Interviewer: What surface of the target does this binder cover?

Designer: A patch of helices and adjoining loops on a bacterial M15 peptidase. The structures and binding effects here are all computational estimates that experiments would have to confirm.

Interviewer: The target sequence is: MTMMLSPHFSLAEFQVTNTGLPNVAGPTARSRMTALCHEVLEPLREDLGQPVHVTSGYRSREVNEEVNGSKTSQHMAGEAADIAVDGAPARDIAAAIVRLGLPFDQVIWYDPERGGHVHVSYTSRWNPRRQVLHAPAAGGYTEGL

The starting antibody Fv is: VH: QVQLQESGAEVMKPGASVKISCKATGYISPVSETEWVKQRPGHGLEWIGEIIPKYGSTYYNEKFKGKATFTADTSSNTAYMQLSSLTSEDSAVYYCARHHNDNLYWGQGTTLTVSS VL: DIELTQSPATLSVTPGDSVSLSCRASQSVQEDLHWYQQKSHESPRLLIKYASESLSGIPSRFSGSGSGTDFTLSINSVETEDFGMYFCQQESGDAWTFGGGTKLEIK

Co-folded model of the target and the binder:
Amino acid sequence: MTMMLSPHFSLAEFQVTNTGLPNVAGPTARSRMTALCHEVLEPLREDLGQPVHVTSGYRSREVNEEVNGSKTSQHMAGEAADIAVDGAPARDIAAAIVRLGLPFDQVIWYDPERGGHVHVSYTSRWNPRRQVLHAPAAGGYTEGL
Amino acid sequence: QVQLQESGAEVMKPGASVKISCKATGYISPVSETEWVKQRPGHGLEWIGEIIPKYGSTYYNEKFKGKATFTADTSSNTAYMQLSSLTSEDSAVYYCARHHNDNLYWGQGTTLTVSS
Amino acid sequence: DIELTQSPATLSVTPGDSVSLSCRASQSVQEDLHWYQQKSHESPRLLIKYASESLSGIPSRFSGSGSGTDFTLSINSVETEDFGMYFCQQESGDAWTFGGGTKLEIK
């Protein structure tokens, strides 16, 4: 039985981890994941006309450390998801988020050599950065699409 | 500069229902959670649950399912908690709290007295 | 539910003393533990979030430490305005829970 955060996104898929470590979101993180789904992921899914796969959602502190995540990672706050869409390059997904004017805080699109996914976040804790970054195969980050 | 104003103290009879309001002044995002907390002497602080005003999405502490019901009106920036089938165990101070700017702002509390 | 046990129940001190308040969880809450102050006739106020993170507007004499099951709130050189109740609260489990509190009172 899967609790739904929004029509097409479940709590269970946001809590999936390959680390084997505990990864259960508390109430505040669950509410923030709900907002991310409603404000960003559902409109994106509707526009693309196909499923948006959450490959990493909520990260407990233990999970975040195991995957070498930032100590200030929005995944730990329930504000971020790594997503992919079958047959869509990461850049095209990021471009759709920007084109739709979705209220993101950060978007990072990764070259295939670095996973080929998109990291997207939403926050109500502060005024959003509306930051778009590229993670190129060579490493590091650059601004923009 | 964010302030939360709760509705005034209530004296109620057993079996009645009551609705407590929590109005925010100043800007708070309608997707920020509103928390509800009960405080009784000898029982400390108890989390009742939360609501996201924009979506009406609610998460209840299991202890309060069937007792508490949350609603919100984003146009008036007001959250509500209804308590049903009141008993003396419901006599307490009830707080609302809202997340804003990585902090948590609290209402002044609403005292509920349930007596026959 | 995750039970939080605070000790001592009451701590009597003179202004200028330094004190430590303990909070122990029945199971690991990692660092998802917060500290609140509640003065007489007032609402709770968040002091420390995520075990040790400071907040704007909270005096630097307040600090937090710990992870897992054992947590400490430290007040360096207590001031007269610090007397009141202190609660820990966790948000790691399915529901928030609060400790029973420590009363900080003048000796």
């Amino acid at each position: 039985m899967t609790m739904m955060l929004s029509p097409h996104f479940s709590l269970a898929e946001f809590q999936v981890t390959n680390t084997g470590l505990p990864n259960v979101a508390g109430p505040t993180a669950r509410s923030r994941m709900t907002a991310l789904c409603h404000e960003v992921l559902e409109p994106l899914r509707e526009d693309l006309g196909q499923p948006v796969h959450v490959t990493s959602g909520y990260r407990s502190r233990e999970v975040n450390e195991e995957v070498n995540g930032s100590k200030t990672s929005q995944h730990m706050a329930g504000e971020a998801a790594d997503i992919a869409v079958d047959g869509a390059p990461a850049r095209d997904i990021a471009a759709a988020i920007v084109r739709l004017g979705l209220p993101f805080d950060q978007v990072i699109w990764y070259d295939p050599e670095r996973g080929g996914h998109v990291h997207v976040s939403y926050t109500s804790r502060w005024n959003p950065r509306r930051q778009v970054l590229h993670a190129p195969a060579a490493g590091g980050y650059t601004e923009g699409l | 500069q964010v302030q939360l104003q709760e509705s005034g103290a209530e004296v109620m009879k057993p079996g009645a229902s009551v609705k407590i309001s929590c109005k925010a002044t100043g800007y708070i995002s309608p997707v920020s959670e509103t928390e509800w907390v009960k405080q009784r002497p000898g029982h400390g602080l108890e989390w009742i649950g939360e609501i996201i005003p924009k979506y009406g999405s609610t998460y209840y502490n299991e202890k309060f399912k069937g007792k508490a019901t949350f609603t919100a009106d984003t146009s008036s920036n007001t959250a509500y908690m209804q308590l049903s089938s009141l008993t003396s165990e419901d006599s307490a101070v009830y707080y609302c709290a809202r997340h804003h700017n990585d902090n948590l702002y609290w209402g002044q509390g609403t005292t509920l007295t349930v007596s026959s | 539910d995750i039970e939080l046990t605070q000790s001592p129940a009451t701590l009597s001190v003179t202004p200028g003393d330094s004190v430590s308040l303990s909070c122990r969880a029945s199971q690991s809450v990692q660092e998802d533990l917060h500290w609140y102050q509640q003065k007489s006739h007032e609402s709770p106020r968040l002091l420390i979030k995520y075990a040790s993170e400071s907040l704007s507007g909270i005096p630097s004499r307040f600090s937090g430490s710990g992870s897992g099951t054992d947590f400490t709130l430290s007040i360096n050189s207590v001031e007269t305005e610090d007397f009141g109740m202190y609660f820990c609260q966790q948000e790691s489990g399915d529901a928030w829970t609060f400790g029973g509190g420590t009363k900080l009172e003048i000796k």

How do we tell the residues apart?

Designer: H: and L: mark the heavy and light chains, each numbered sequentially; unprefixed residues are the target's. Each mutant is compared with the parent, the best design so far.

Interviewer: Does H:K54R+L:D32K make the binder less effective?

Designer: No, it is predicted to be more effective, and becomes the parent. H:Arg54 in CDR-H2 keeps the salt bridge to Glu39. In CDR-L1, L:Lys32 hydrogen-bonds to Tyr58, which aspartate only grazed. The longer reach may help, though neither change is isolated.

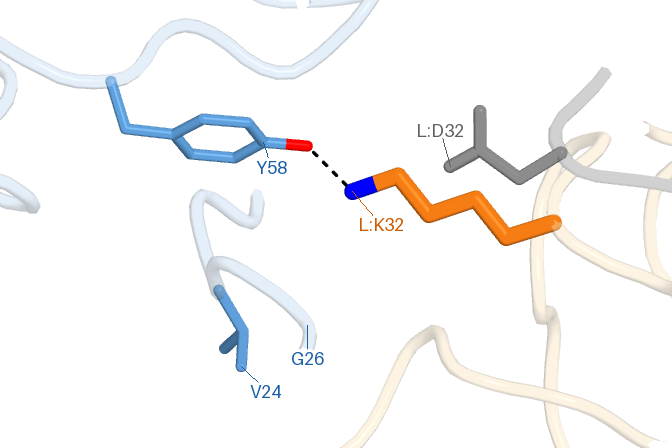
L:D32K near Val24, Gly26 and Tyr58, with the old side chain gray, the new one orange and the target blue. Each close-up shows one of several predicted models, with close polar atoms joined by dashes; the text counts only contacts that most of the models share.

Interviewer: Is H:Y59F+L:K32Q+L:S92N a poorer binder than the parent?

Designer: Yes, a far poorer one in the prediction. H:Phe59 in CDR-H2 keeps Met3 but loses Arg30. L:Gln32 still bonds to Tyr58, and L:Asn92 in CDR-L3 remains peripheral. L:Glu91 also loses its bond to the Thr28 backbone, so the cost may be spread out.

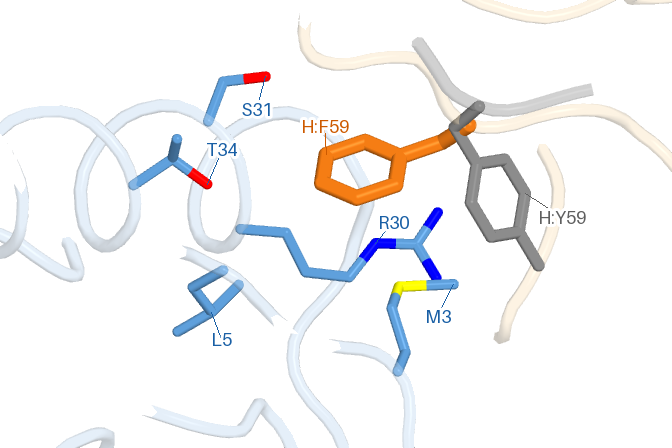
H:Y59F near Met3, Arg30 and Thr34.

Interviewer: How does H:S29F+H:R54K affect the bound state?

Designer: It is predicted to be destabilised. In CDR-H1, H:Phe29 rests against Ser124, where serine made a hydrogen bond. H:Lys54 still pairs with Glu39, so the lost polar partnership is a plausible cause.

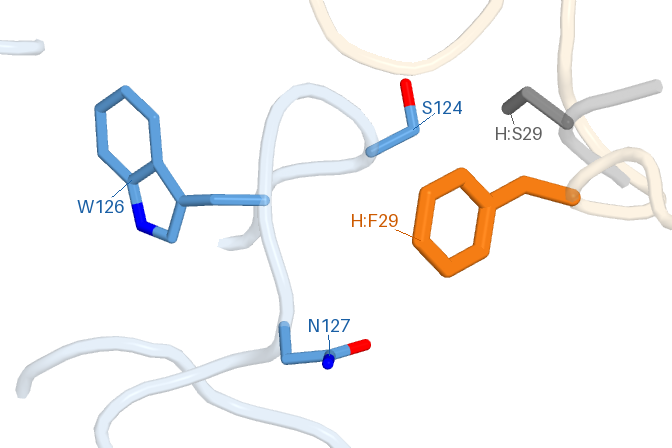
H:S29F near Ser124, Trp126 and Asn127.

Interviewer: Does H:I52F+L:S92T weaken binding?

Designer: Yes, greatly, by the prediction. H:Ile52 in CDR-H2 lies against Ser31 and Thr34. Phenylalanine leaves Thr34 and reaches Arg32, Ala35 and Ser124 as the binder shifts, suggesting the ring is too bulky. L:Thr92 stays marginal.

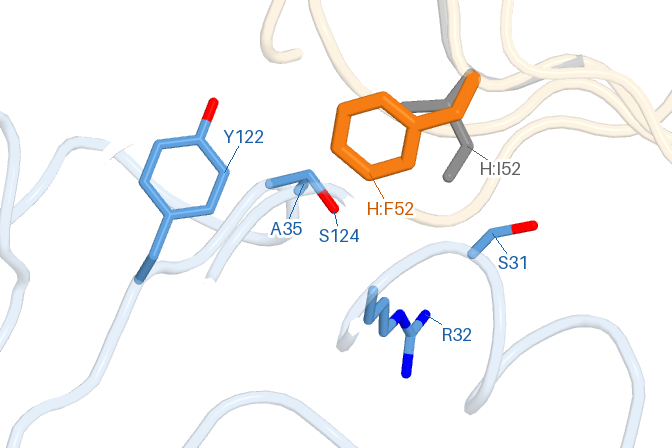
H:I52F near Ser31, Arg32, Ala35 and Ser124, with the old binder laid onto the new pose.

Interviewer: Is H:P53M+L:K32D a poorer binder?

Designer: Yes, it is computed to be much poorer. L:Asp32 gives up the Tyr58 bond. Neither residue at H:53 holds a target contact, but removing proline could loosen CDR-H2, where H:Glu50 loses its salt bridge to Arg30.

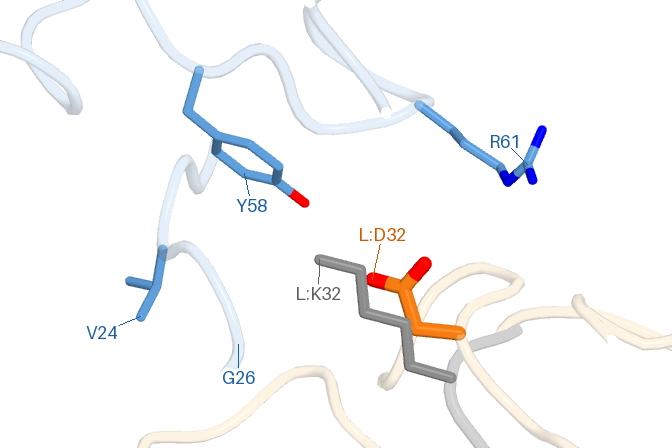
L:K32D near Tyr58 and Arg61.

Interviewer: What does H:I52L+L:K32D+L:S92D do to the complex?

Designer: It strongly destabilises the modelled complex. H:Leu52 preserves the Ser31 and Thr34 contacts, and L:Asp92 hardly engages. L:Asp32 again loses Tyr58, and L:Glu91 loses the Thr28 backbone, so leucine need not be responsible.

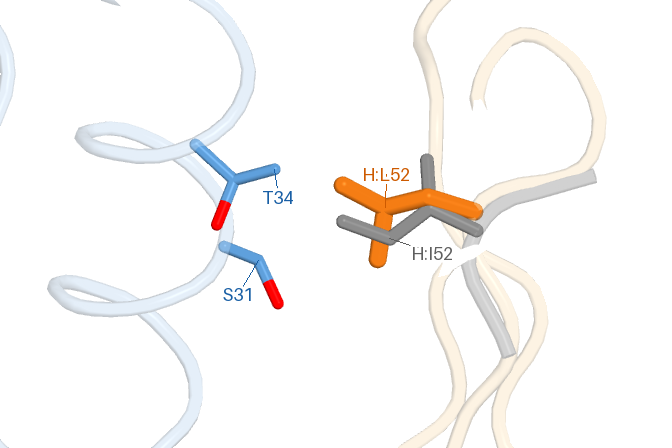
H:I52L beside Ser31 and Thr34.

Interviewer: Does H:E33Q+H:S57E+L:Q30L make the binder less effective?

Designer: Yes, far less, as predicted. H:Gln33 in CDR-H1 keeps its bond to Ser31, and H:Glu57 in CDR-H2 settles against Thr34, which serine only brushed. L:Leu30 in CDR-L1 touches Glu62 but cannot hydrogen-bond to it. The Thr28 backbone bond disappears too; no single cause stands out.

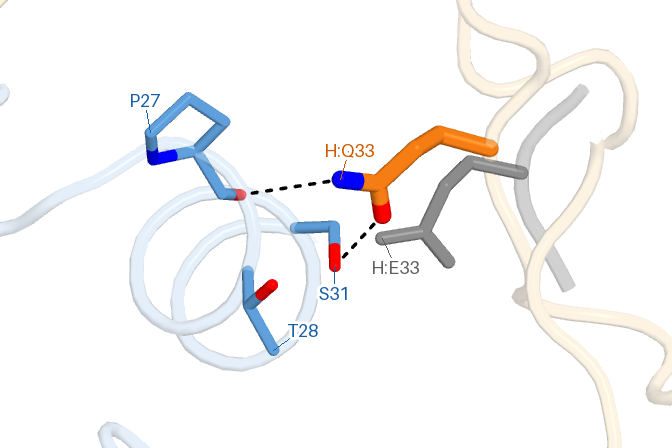
H:E33Q near Pro27, Thr28 and Ser31.

Interviewer: Would H:Y59E+L:Q30R bind more poorly than the parent?

Designer: Yes, far more poorly, we expect. H:Glu59 forms a salt bridge with Arg30, and L:Arg30 with Glu62. But the binder shifts, losing Met3 at H:59 and the H:Glu50 bridge to Arg30. Matching charges apparently cannot make up for the disturbed fit.

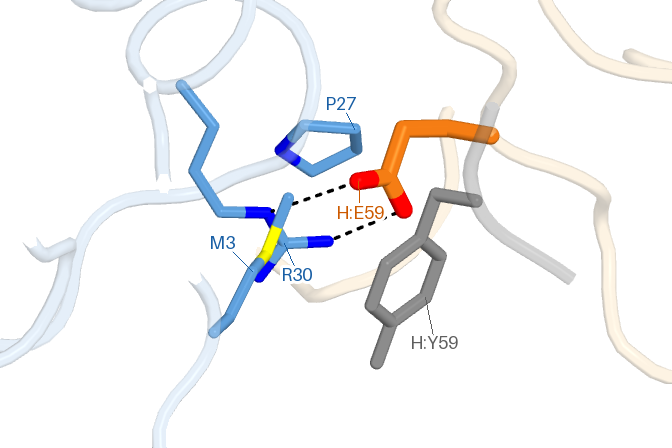
H:Y59E near Met3, Pro27 and Arg30.

Interviewer: How would you characterise the effect of H:R54K+H:N101D?

Designer: The predicted bound state is greatly destabilised. H:Lys54 retains Glu39, while H:Asp101 in CDR-H3 merely skims Arg125, where asparagine had no lasting contact. These small differences explain little, though H:Glu50 loses Arg30 and L:Glu91 loses the Thr28 backbone.

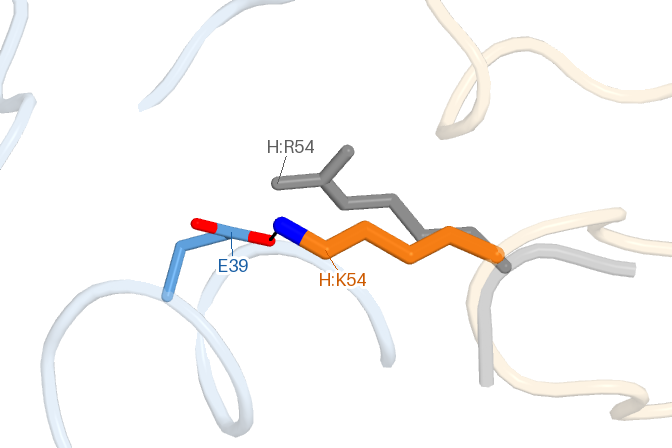
H:R54K beside Glu39.

Interviewer: Does L:Q30L+L:E91D reduce the binder's effectiveness?

Designer: No, predicted binding improves, and this becomes the parent. L:Leu30 again gives up the Glu62 hydrogen bond. L:Asp91 in CDR-L3 keeps the bonds to Thr28's side chain and backbone and now also nestles against it. The shorter acid probably allows a closer fit, though it is not tested alone.

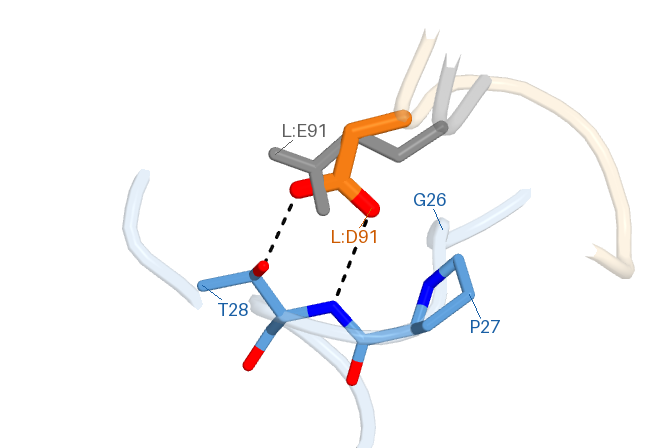
L:E91D near Gly26, Pro27 and Thr28.

Interviewer: Is H:Y59D+L:E31A a poorer binder?

Designer: Yes, much poorer in the model. H:Asp59 trades Met3 and Arg30 for Pro27, while L:Ala31 in CDR-L1 loses the packing and salt bridge with Arg61. The binder shifts, as it did with glutamate at H:59, suggesting acids fit badly there.

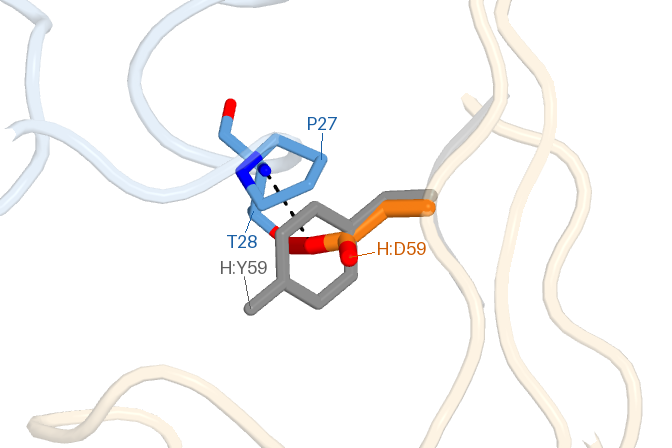
H:Y59D near Pro27 and Thr28, with the old binder laid onto the new pose.

Interviewer: What is the impact of H:E50H+H:R54K+L:L30H on the bound state?

Designer: It is predicted to be stabilised, making this the parent. H:Lys54 keeps Glu39. H:His50 swaps a Ser31 hydrogen bond for packing on Pro27, and L:His30 both touches and hydrogen-bonds to Glu62. A ring against proline and a donor beside an acid may outweigh the lost Tyr58 bond and Arg61 salt bridge.

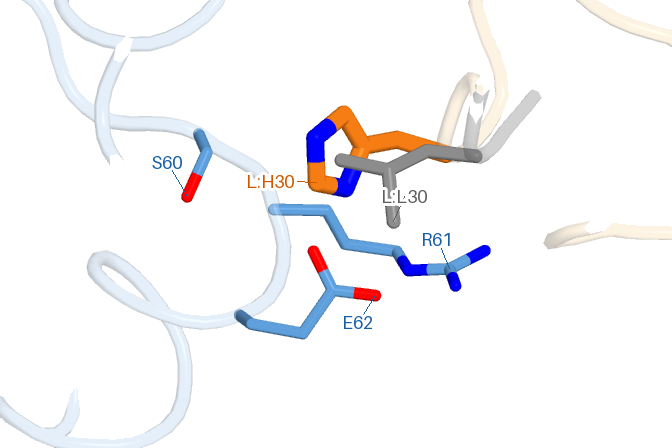
L:L30H near Ser60, Arg61 and Glu62.

Interviewer: Does H:Y59I+H:D102N make the binder less effective?

Designer: No, it is predicted to be about equally effective, so the parent stays. H:Ile59 still covers Pro27 and Arg30, without tyrosine's hydrogen bond to Arg30. In CDR-H3, H:Asn102 exchanges salt bridges with Arg32 and Arg125 for contact with Trp126. Those polar links may be dispensable, or the changes may offset each other.

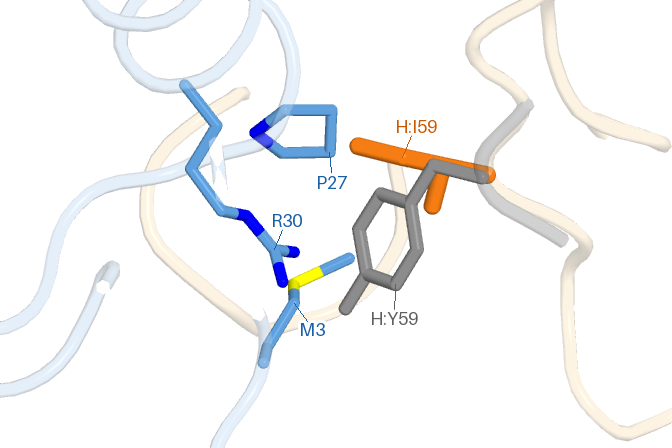
H:Y59I near Met3, Pro27 and Arg30.

Interviewer: Is L:S54L+L:D91E a poorer binder than the parent?

Designer: Yes, far poorer by the computation. L:54 in CDR-L2 stays clear of the target, but L:Glu91 loses aspartate's hydrogen bonds and snug contact with Thr28. That strengthens the inference that the shorter acid fits better.

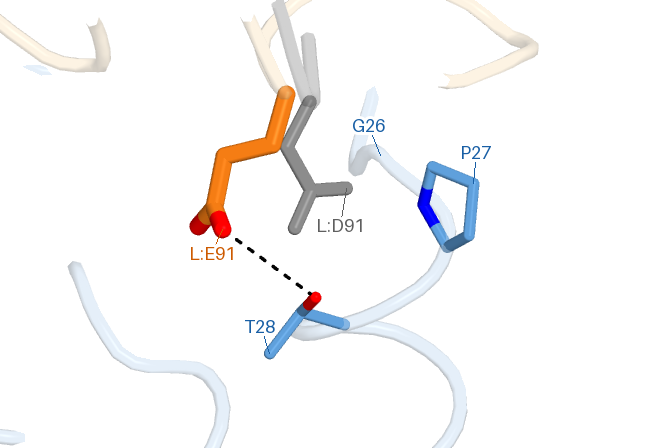
L:D91E near Gly26, Pro27 and Thr28.

Interviewer: How does H:Y59W+L:Y50M+L:D91G affect the complex?

Designer: The modelled complex is destabilised. H:Trp59 moves from Pro27 to Met3 and touches Arg30 without hydrogen-bonding. L:Met50 in CDR-L2 loses tyrosine's bond to Arg32, and L:Gly91 has no side chain to hold Thr28. Any of these losses could contribute.

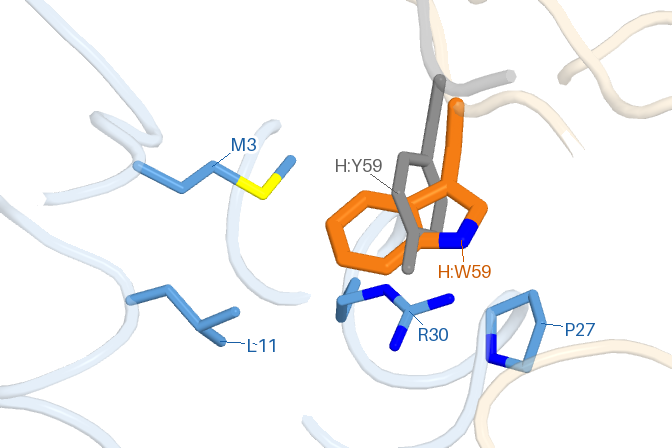
H:Y59W near Met3, Pro27 and Arg30.

Interviewer: Does H:H50R+L:S92A weaken binding?

Designer: No, predicted binding is about equal, and the parent is kept. H:Arg50 retains Pro27 packing and adds hydrogen bonds to its backbone, Thr28 and Ser31; L:Ala92 remains peripheral. Meanwhile Arg32 switches from H:Asp102 and L:Tyr50 to H:Glu33 and H:His99, so gains and losses may cancel.

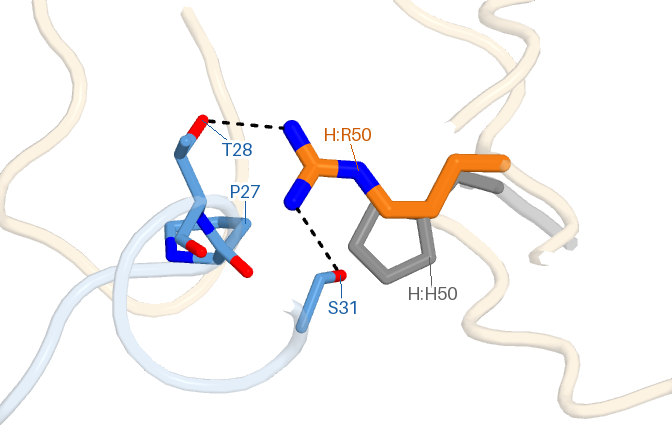
H:H50R near Pro27, Thr28 and Ser31.

Interviewer: Is L:S28Q+L:H30N+L:K32E a poorer binder?

Designer: No, it is predicted to be roughly equivalent, and the parent stands. L:Gln28 just reaches Glu62, and L:Asn30 keeps the hydrogen bond to it. L:Glu32 loses lysine's bond to the Met76 backbone, but L:Glu31 regains its Arg61 salt bridge, perhaps compensating.

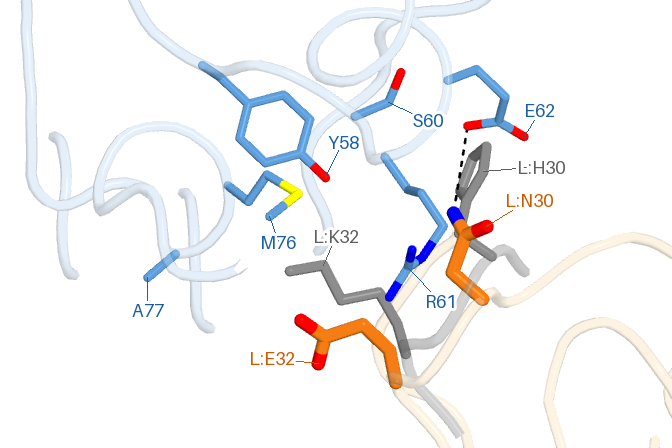
L:H30N+L:K32E near Arg61, Glu62 and Met76.

Interviewer: Which design is best overall?

Designer: The one carrying H:E50H+L:Q30H+L:D32K+L:E91D, with H:54 back at lysine. It is predicted to bind far better than the start, with a confidently modelled interface.

Its sequence is: VH: QVQLQESGAEVMKPGASVKISCKATGYISPVSETEWVKQRPGHGLEWIGHIIPKYGSTYYNEKFKGKATFTADTSSNTAYMQLSSLTSEDSAVYYCARHHNDNLYWGQGTTLTVSS VL: DIELTQSPATLSVTPGDSVSLSCRASQSVHEKLHWYQQKSHESPRLLIKYASESLSGIPSRFSGSGSGTDFTLSINSVETEDFGMYFCQQDSGDAWTFGGGTKLEIK

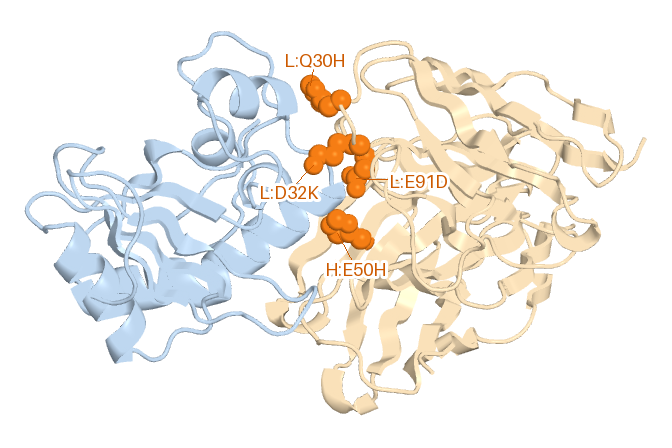
The whole final complex, with the target pale blue, the binder pale orange and side chains differing from the start as orange spheres.

Interviewer: So what does this target want from a binder?

Designer: The predictions favour a close fit along the helix from Pro27 to Glu39. Thr28 suits a short acid, L:Asp91. Pro27 takes packing from H:Trp47, L:Trp96 and histidine or arginine at H:50. H:Ile52 offers compact hydrophobic contact with Ser31 and Thr34, while tyrosine, or perhaps isoleucine, at H:59 covers Pro27 and Arg30. L:Asp94 pairs with Arg30, and Glu39 meets H:Tyr55 and a basic residue at H:54. Toward the edge, a hydrogen-bond donor at L:30 suits Glu62, though leucine can serve, and lysine at L:32 is useful but replaceable.

The predictions disfavour acids at H:59, phenylalanine at H:29 or H:52, aspartate at L:32, and lengthening or removing the acid at L:91. These changes all come in combinations, so each preference is an inference. Extra contacts alone do not ensure better predicted binding, especially when the binder shifts to make them.